# Tuning a minibinder against receptor-type tyrosine-protein phosphatase S

The target is a fibronectin type-III domain of human receptor-type tyrosine-protein phosphatase S.

Target sequence: APGTPMVTENTATSITITWDSGNPDPVSYYVIEYKSKSQDGPYQIKEDITTTRYSIGGLSPNSEYEIWVSAVNSIGQGPPSESVVTRTGEQ

Starting binder, 70 residues: SSLRERIARIDESYDAYLRYYKKVAKRLMAAMKAGDVEKAAAAQAWLARLRKRLDEIKEKREEVAKKLSQ

Modelled complex:
């Protein structure tokens, strides 16, 4: 599993995270899942992420989100990371 | 946001998860054809997670749809 994502920047509508691969094998791509905790929103999924940094956009202001990352390598897709919980900015 | 906006976001969520489910299912089929037991097991574990997510999203959609029809 990748290391727990670290929040580097929040705006009112976006959250930017970074993470470590957590794995000595080369990673082909990452998958990010997230959901709004404050609005009990549906799960969202972003795939084919080839970086260890990603900015999740289109989010609701002043809302709490829970975020996970998993890695896909030559062996397959590993389990998701520990989650990070963070809140978007206001307005 | 309105209940209509909520349903639209739930439908987008379901579609994205279904698309990814199909991608992982293809990975499972290829792994089984190749006799790659380790890759097949990893894909099966992910299909189970994705199915659980799809079920949860569908349940939430039904819940919101009921409120809209009232």
């Amino acid at each position: 599993a990748p290391g727990t994502p670290m929040v580097t920047e929040n705006t009112a509508t976006s959250i930017t995270i970074t993470w470590d691969s957590g794995n000595p094998d080369p990673v082909s791509y990452y998958v990010i899942e997230y959901k709004s905790k404050s609005q009990d929103g549906p799960y969202q999924i972003k795939e084919d992420i080839t970086t260890t940094r990603y900015s999740i956009g289109g989010l609701s202001p002043n809302s709490e989100y829970e975020i996970w990352v998993s890695a896909v390598n030559s062996i397959g897709q590993g389990p998701p990371s520990e989650s990070v919980v963070t809140r978007t900015g206001e307005q | 946001s309105s209940l209509r906006e909520r349903i639209a976001r739930i439908d987008e969520s379901y579609d994205a998860y279904l698309r990814y489910y199909k991608k992982v299912a293809k990975r499972l089929m290829a792994a089984m054809k190749a006799g790659d037991v380790e890759k097949a097991a990893a894909a099966q574990a992910w299909l189970a997670r994705l199915r659980k997510r799809l079920d949860e999203i569908k349940e939430k959609r039904e819940e919101v749809a009921k409120k809209l029809s009232q």

The site on the target combines strands, carrying Tyr29, Val31, Glu33, Ile45 and Glu47, with loops that include Asp40 to Tyr43 and Ser74 to Gln77. It presents both acidic and hydrophobic side chains to two binder helices. All structures here are modeled, so read every effect on binding as a prediction rather than a measurement.

Each candidate is made from, and compared with, the baseline: the best design so far.

## 1. Gln44Ser

When you put Gln44Ser into the binder, predicted affinity roughly holds. Neither side chain makes a lasting target contact from this helix 2 position, which probably explains the indifference. The starting design remains the baseline.

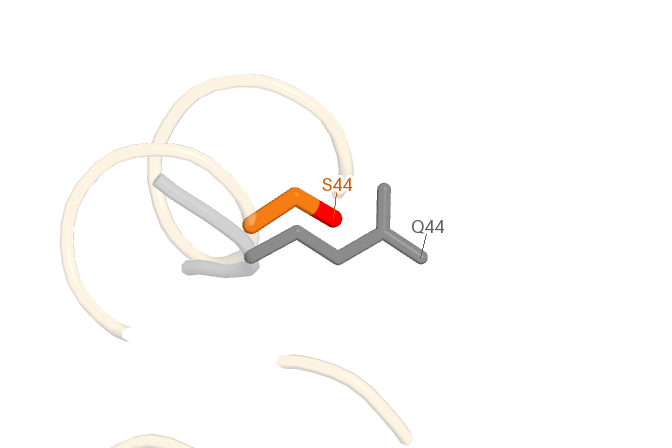
Gln44Ser, with the old side chain gray and the new one orange; target residues, blue in other close-ups, are too distant to appear. Each close-up shows one of several predicted models, with close polar atoms joined by dashes; the text counts only contacts that most of the models share.

## 2. Glu38Lys and Trp46Thr

Together, Glu38Lys and Trp46Thr are a predicted gain for binding. On helix 2, Glu38 rests against target Ile75, while Trp46 lies against target Ser70 and Gln77 and hydrogen-bonds to the backbone of Gln77 and Gly78. Their replacements only graze Ile75 and Gln77, respectively. Several other contacts disappear, although binder Ala42 now meets Ile75.

These changes don't readily explain the gain, and neither mutation can take individual credit. Both enter the baseline.

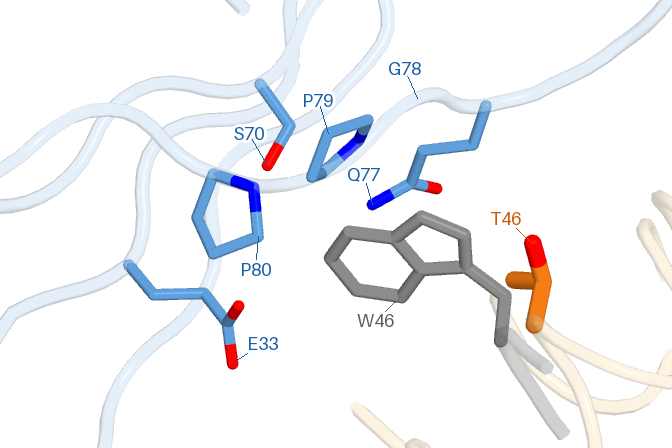
Trp46Thr with target Glu33, Ser70 and Gln77 through Pro80.

## 3. Arg53Ser

Arg53Ser is expected to leave the binder holding the target far less tightly. From helix 2, Arg53 forms a salt bridge with target Glu33 and leans on target Tyr43. Serine keeps neither interaction, and binder Tyr17 also stops packing against Glu33. The position seems to need arginine's reach and charge, and Arg53 stays.

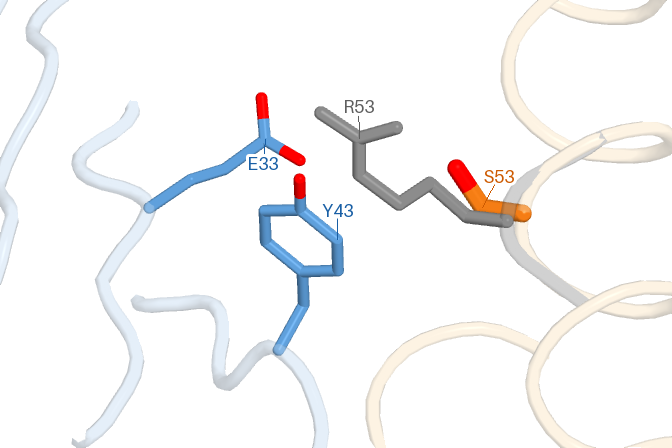
Arg53Ser beside target Glu33 and Tyr43.

## 4. Lys23His

With Lys23His in the binder, predicted affinity falls sharply. Lys23, on helix 1, forms salt bridges with target Glu47 and Asp48. Histidine is shorter and mostly uncharged, so it plausibly suits this acidic pair poorly, but the candidate cannot be placed reliably enough to read its contacts. The baseline keeps lysine.

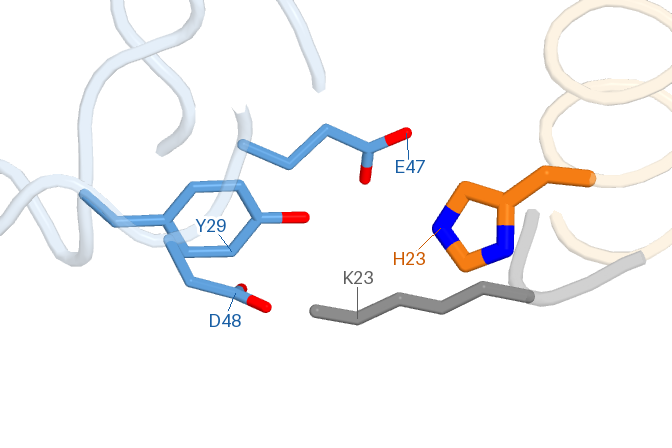
Lys23His with target Tyr29, Glu47 and Asp48.

## 5. Arg49Tyr

Arg49Tyr is a computed loss for binding. Arg49, on helix 2, only brushes target Gln77 and Gly78. Tyrosine packs against Gln77, but the binder shifts: its Ile10 and Ser13 leave target Pro42, and its Tyr17 leaves target Gln44. New contacts, including a salt bridge from binder Arg27 to target Asp48, apparently fail to compensate. The baseline is unchanged.

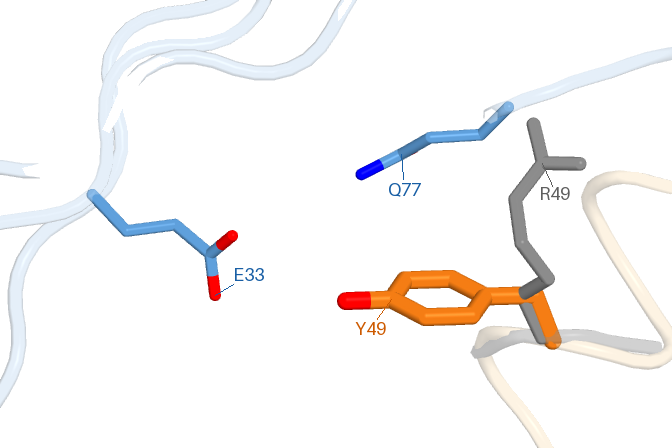
Arg49Tyr near target Glu33 and Gln77, with the old binder superimposed on the new pose.

## 6. Arg49Pro

In the prediction, Arg49Pro leaves the binder attached much less tightly. Arginine's light touch on target Gln77 and Gly78 seems little to lose, yet this candidate has no dependable bound arrangement. Proline lacks the backbone hydrogen that helices rely on, so it may distort helix 2. The mutation is discarded.

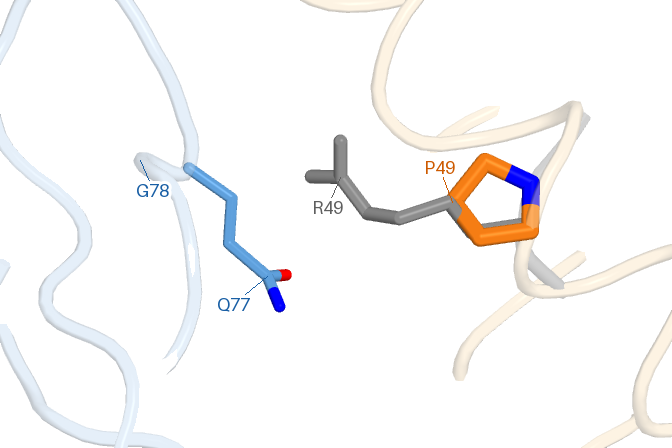
Arg49Pro superimposed on the earlier design's pose, near target Gln77 and Gly78.

## 7. Tyr17Met

When you introduce Tyr17Met, modeled affinity drops steeply. Tyr17, on helix 1, hydrogen-bonds to target Glu33 and nestles against Glu33, Tyr43, Gln44 and Ile45. Methionine retains only Tyr43 and Ile45. Binder Glu56 and Ile57 pick up contacts, but these seem a poor exchange for the ring and its hydroxyl. Tyr17 stays.

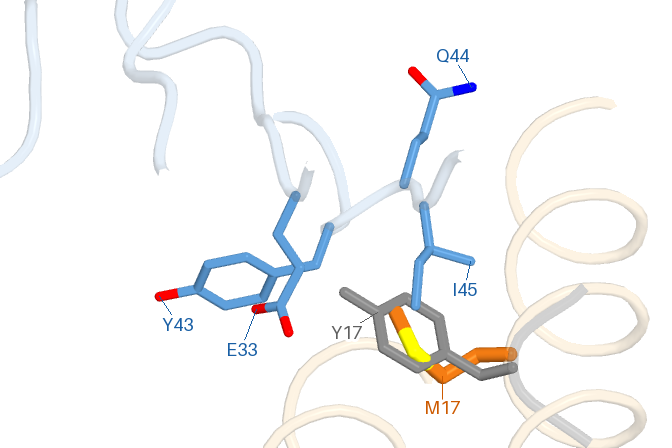
Tyr17Met among target Glu33, Tyr43, Gln44 and Ile45.

## 8. Thr46Gln

Thr46Gln is a predicted loss for binding. Glutamine presses against target Gln77, which threonine only skims, and binder Arg27 gains contacts with target Tyr29 and Asp48. However, binder Tyr20 loses its hydrogen bond to Gln77, and binder Lys39 leaves target Ile75. Those losses may outweigh the additions. The baseline retains Thr46.

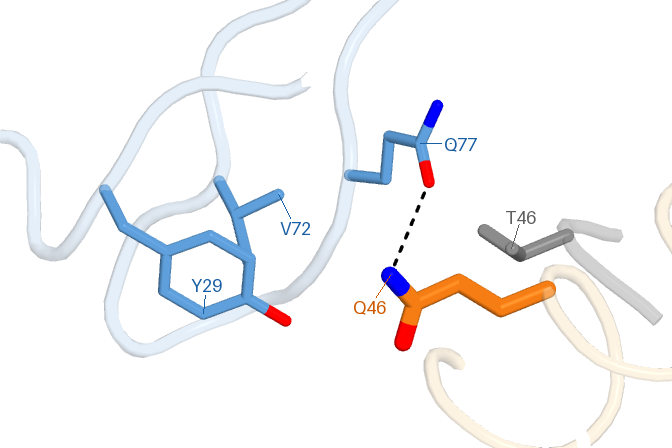
Thr46Gln with target Tyr29, Val72 and Gln77.

## 9. Ala42Trp

Ala42Trp is expected to make binding much weaker. Ala42, on helix 2, sits against target Ile75, and tryptophan extends that contact to Gly76 and Gln77. The contacts alone don't explain the loss; perhaps the bulky ring is hard to accommodate so close to the loop. Alanine stays.

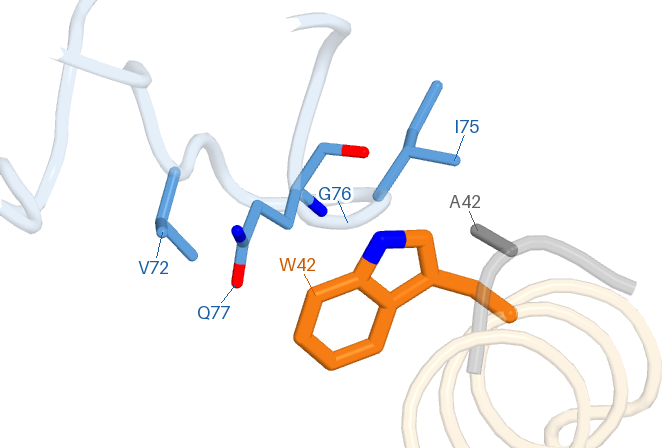
Ala42Trp with target Val72, Ile75, Gly76 and Gln77.

## 10. Arg49His

When you put Arg49His into the binder, predicted affinity rises. Where arginine grazes target Gln77 and Gly78, histidine hydrogen-bonds to target Glu33, and binder Glu56 settles against target Tyr43. Histidine seems to add a useful polar contact without tyrosine's shift in pose or proline's likely strain on the helix. His49 joins the baseline.

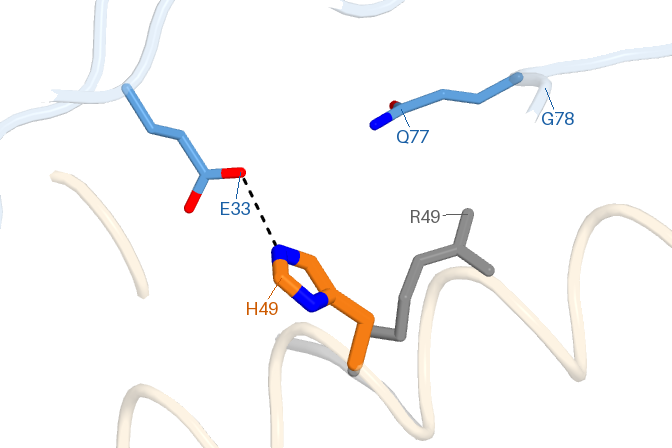
Arg49His with target Glu33, Gln77 and Gly78.

## 11. Lys60Leu

Lys60Leu is a large computed gain for binding. This helix 2 position trades a salt bridge with target Asp40 for packing against target Pro42. Exposed salt bridges often contribute little because water competes for both charges, so covering proline's nonpolar ring may be worth more.

Binder Tyr20 also gains packing and a hydrogen bond with target Tyr29, while binder Thr46 and Glu56 lose contacts. Leu60 is carried forward.

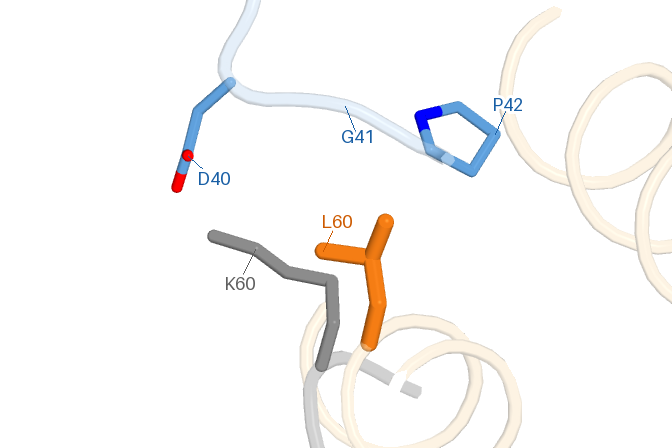
Lys60Leu beside target Asp40, Gly41 and Pro42.

## 12. Tyr20Val

Tyr20Val is predicted to loosen binding greatly. From helix 1, Tyr20 hydrogen-bonds to target Tyr29 and Gln77 and spreads over Tyr29, Val31, Ile45 and Glu47. Valine keeps only Ile45, and binder His49 stops packing against target Glu33. New contacts from binder Thr46 and Glu56 apparently cannot replace tyrosine's breadth and hydroxyl. Tyr20 stays.

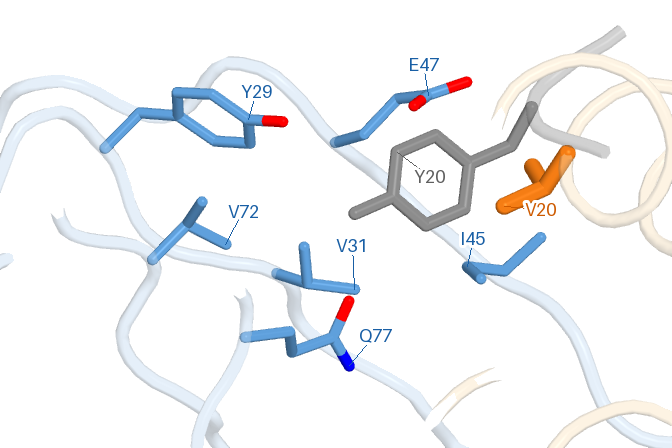
Tyr20Val with target Tyr29, Val31, Ile45, Glu47, Val72 and Gln77.

## 13. Lys39Arg

With Lys39Arg, modeled affinity stays about level. Both side chains reach from helix 2 to rest on target Ile75. Arginine adds a hydrogen bond to the backbone of target Ser74, seemingly with little net benefit. The baseline keeps lysine.

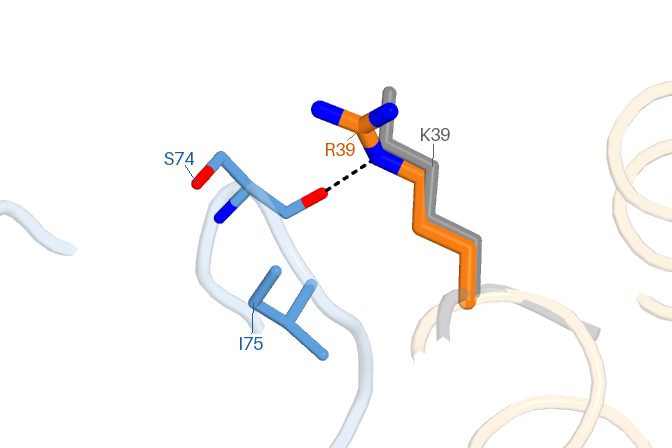
Lys39Arg beside target Ser74 and Ile75.

## 14. Tyr17Ile

Tyr17Ile is a large predicted loss for binding. In this baseline, Tyr17 supplements its packing with hydrogen bonds to target Glu33 and the backbone of target Gln44. The candidate's placement is too uncertain to assign contacts. Taken with methionine, the result suggests that hydrophobicity alone is insufficient here. The baseline stands.

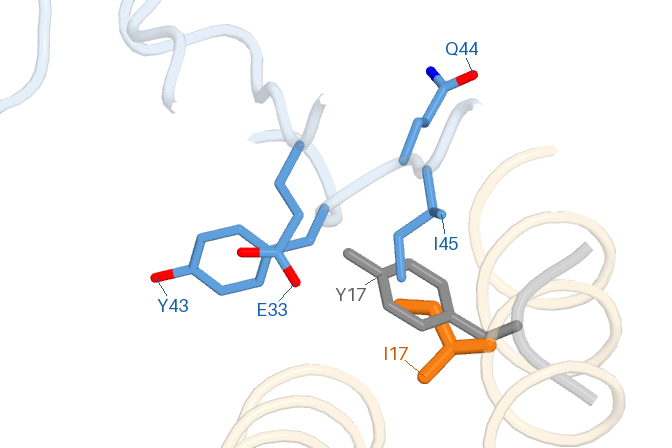
Tyr17Ile with target Glu33, Tyr43, Gln44 and Ile45.

## 15. Tyr20Val and Lys58Met

Tyr20Val with Lys58Met is expected to leave the binder holding less tightly. Valine again forfeits tyrosine's hydrogen bonds and only skims target Ile45 and Glu47. The loss is milder than with Tyr20Val alone, so Met58 may compensate somewhat. The contacts don't show how, since neither lysine nor methionine engages the target from that helix 2 position. Neither mutation is kept.

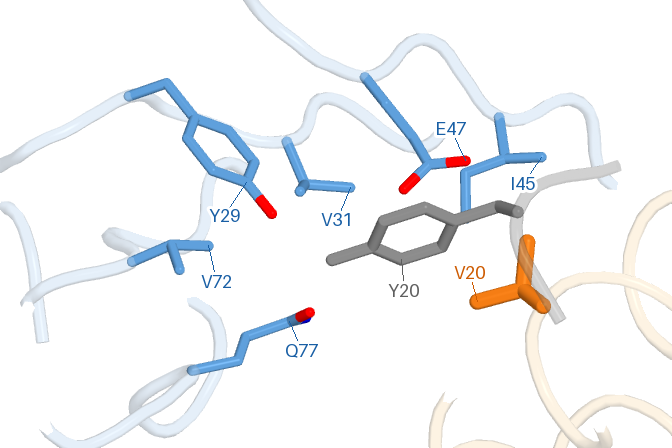
Tyr20Val in the paired candidate, with target Tyr29, Val31, Ile45, Glu47, Val72 and Gln77.

## 16. Arg6His and Lys39Arg

When you combine Arg6His and Lys39Arg, predicted affinity falls. Arg6, on helix 1, lies against target Gln39 and hydrogen-bonds to the backbone of Gln39 and Asp40, whereas histidine merely brushes that loop. Binder Arg39 again contacts target Ser74 and Ile75. Because Lys39Arg alone is about neutral, Arg6His is the likelier cause. Both are set aside.

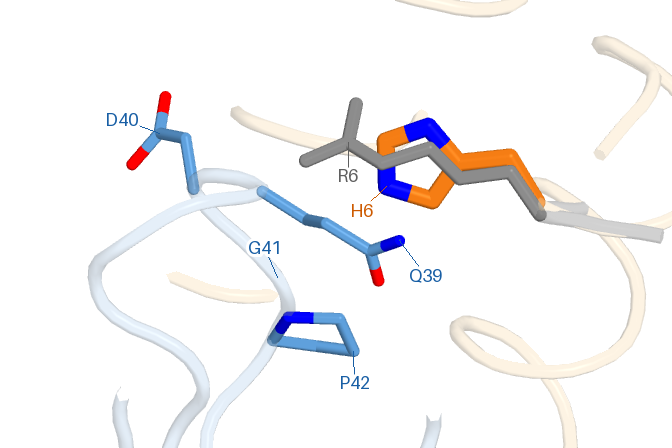
Arg6His beside target Gln39, Asp40, Gly41 and Pro42.

## What this target wants from a binder

The best design carries Glu38Lys, Trp46Thr, Arg49His and Lys60Leu, and is predicted to bind far better than the start, with a confidently modeled interface.

Final sequence: SSLRERIARIDESYDAYLRYYKKVAKRLMAAMKAGDVKKAAAAQATLAHLRKRLDEIKELREEVAKKLSQ

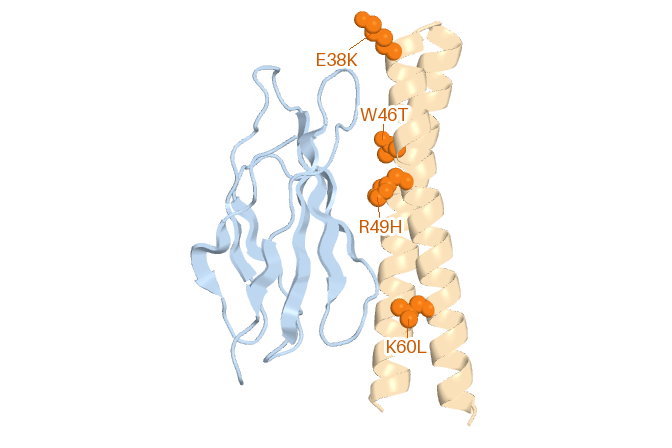
The final complex, with the target pale blue, the binder pale orange and side chains that differ from the start as orange spheres.

On binder helix 1, the predictions favor tyrosines at 17 and 20, which combine broad packing with hydrogen bonds across the target's strands. They also favor long, positive side chains: Lys23 facing target Glu47, and probably Arg6 reaching the backbone of target Gln39 and Asp40.

On helix 2, they favor His49 and Arg53 as partners for target Glu33, hydrophobic Leu60 against target Pro42, and small Ala42 against target Ile75. Binder position 46 prefers threonine to glutamine, 39 accepts lysine or arginine, and 44 accepts glutamine or serine.

The predictions argue against nonaromatic replacements for either tyrosine, shorter uncharged residues at 23 or 53, tryptophan at 42, and tyrosine or proline at 49. Extra packing against target Gln77 also deserves caution, since each mutation to a side chain that adds it is predicted to weaken binding.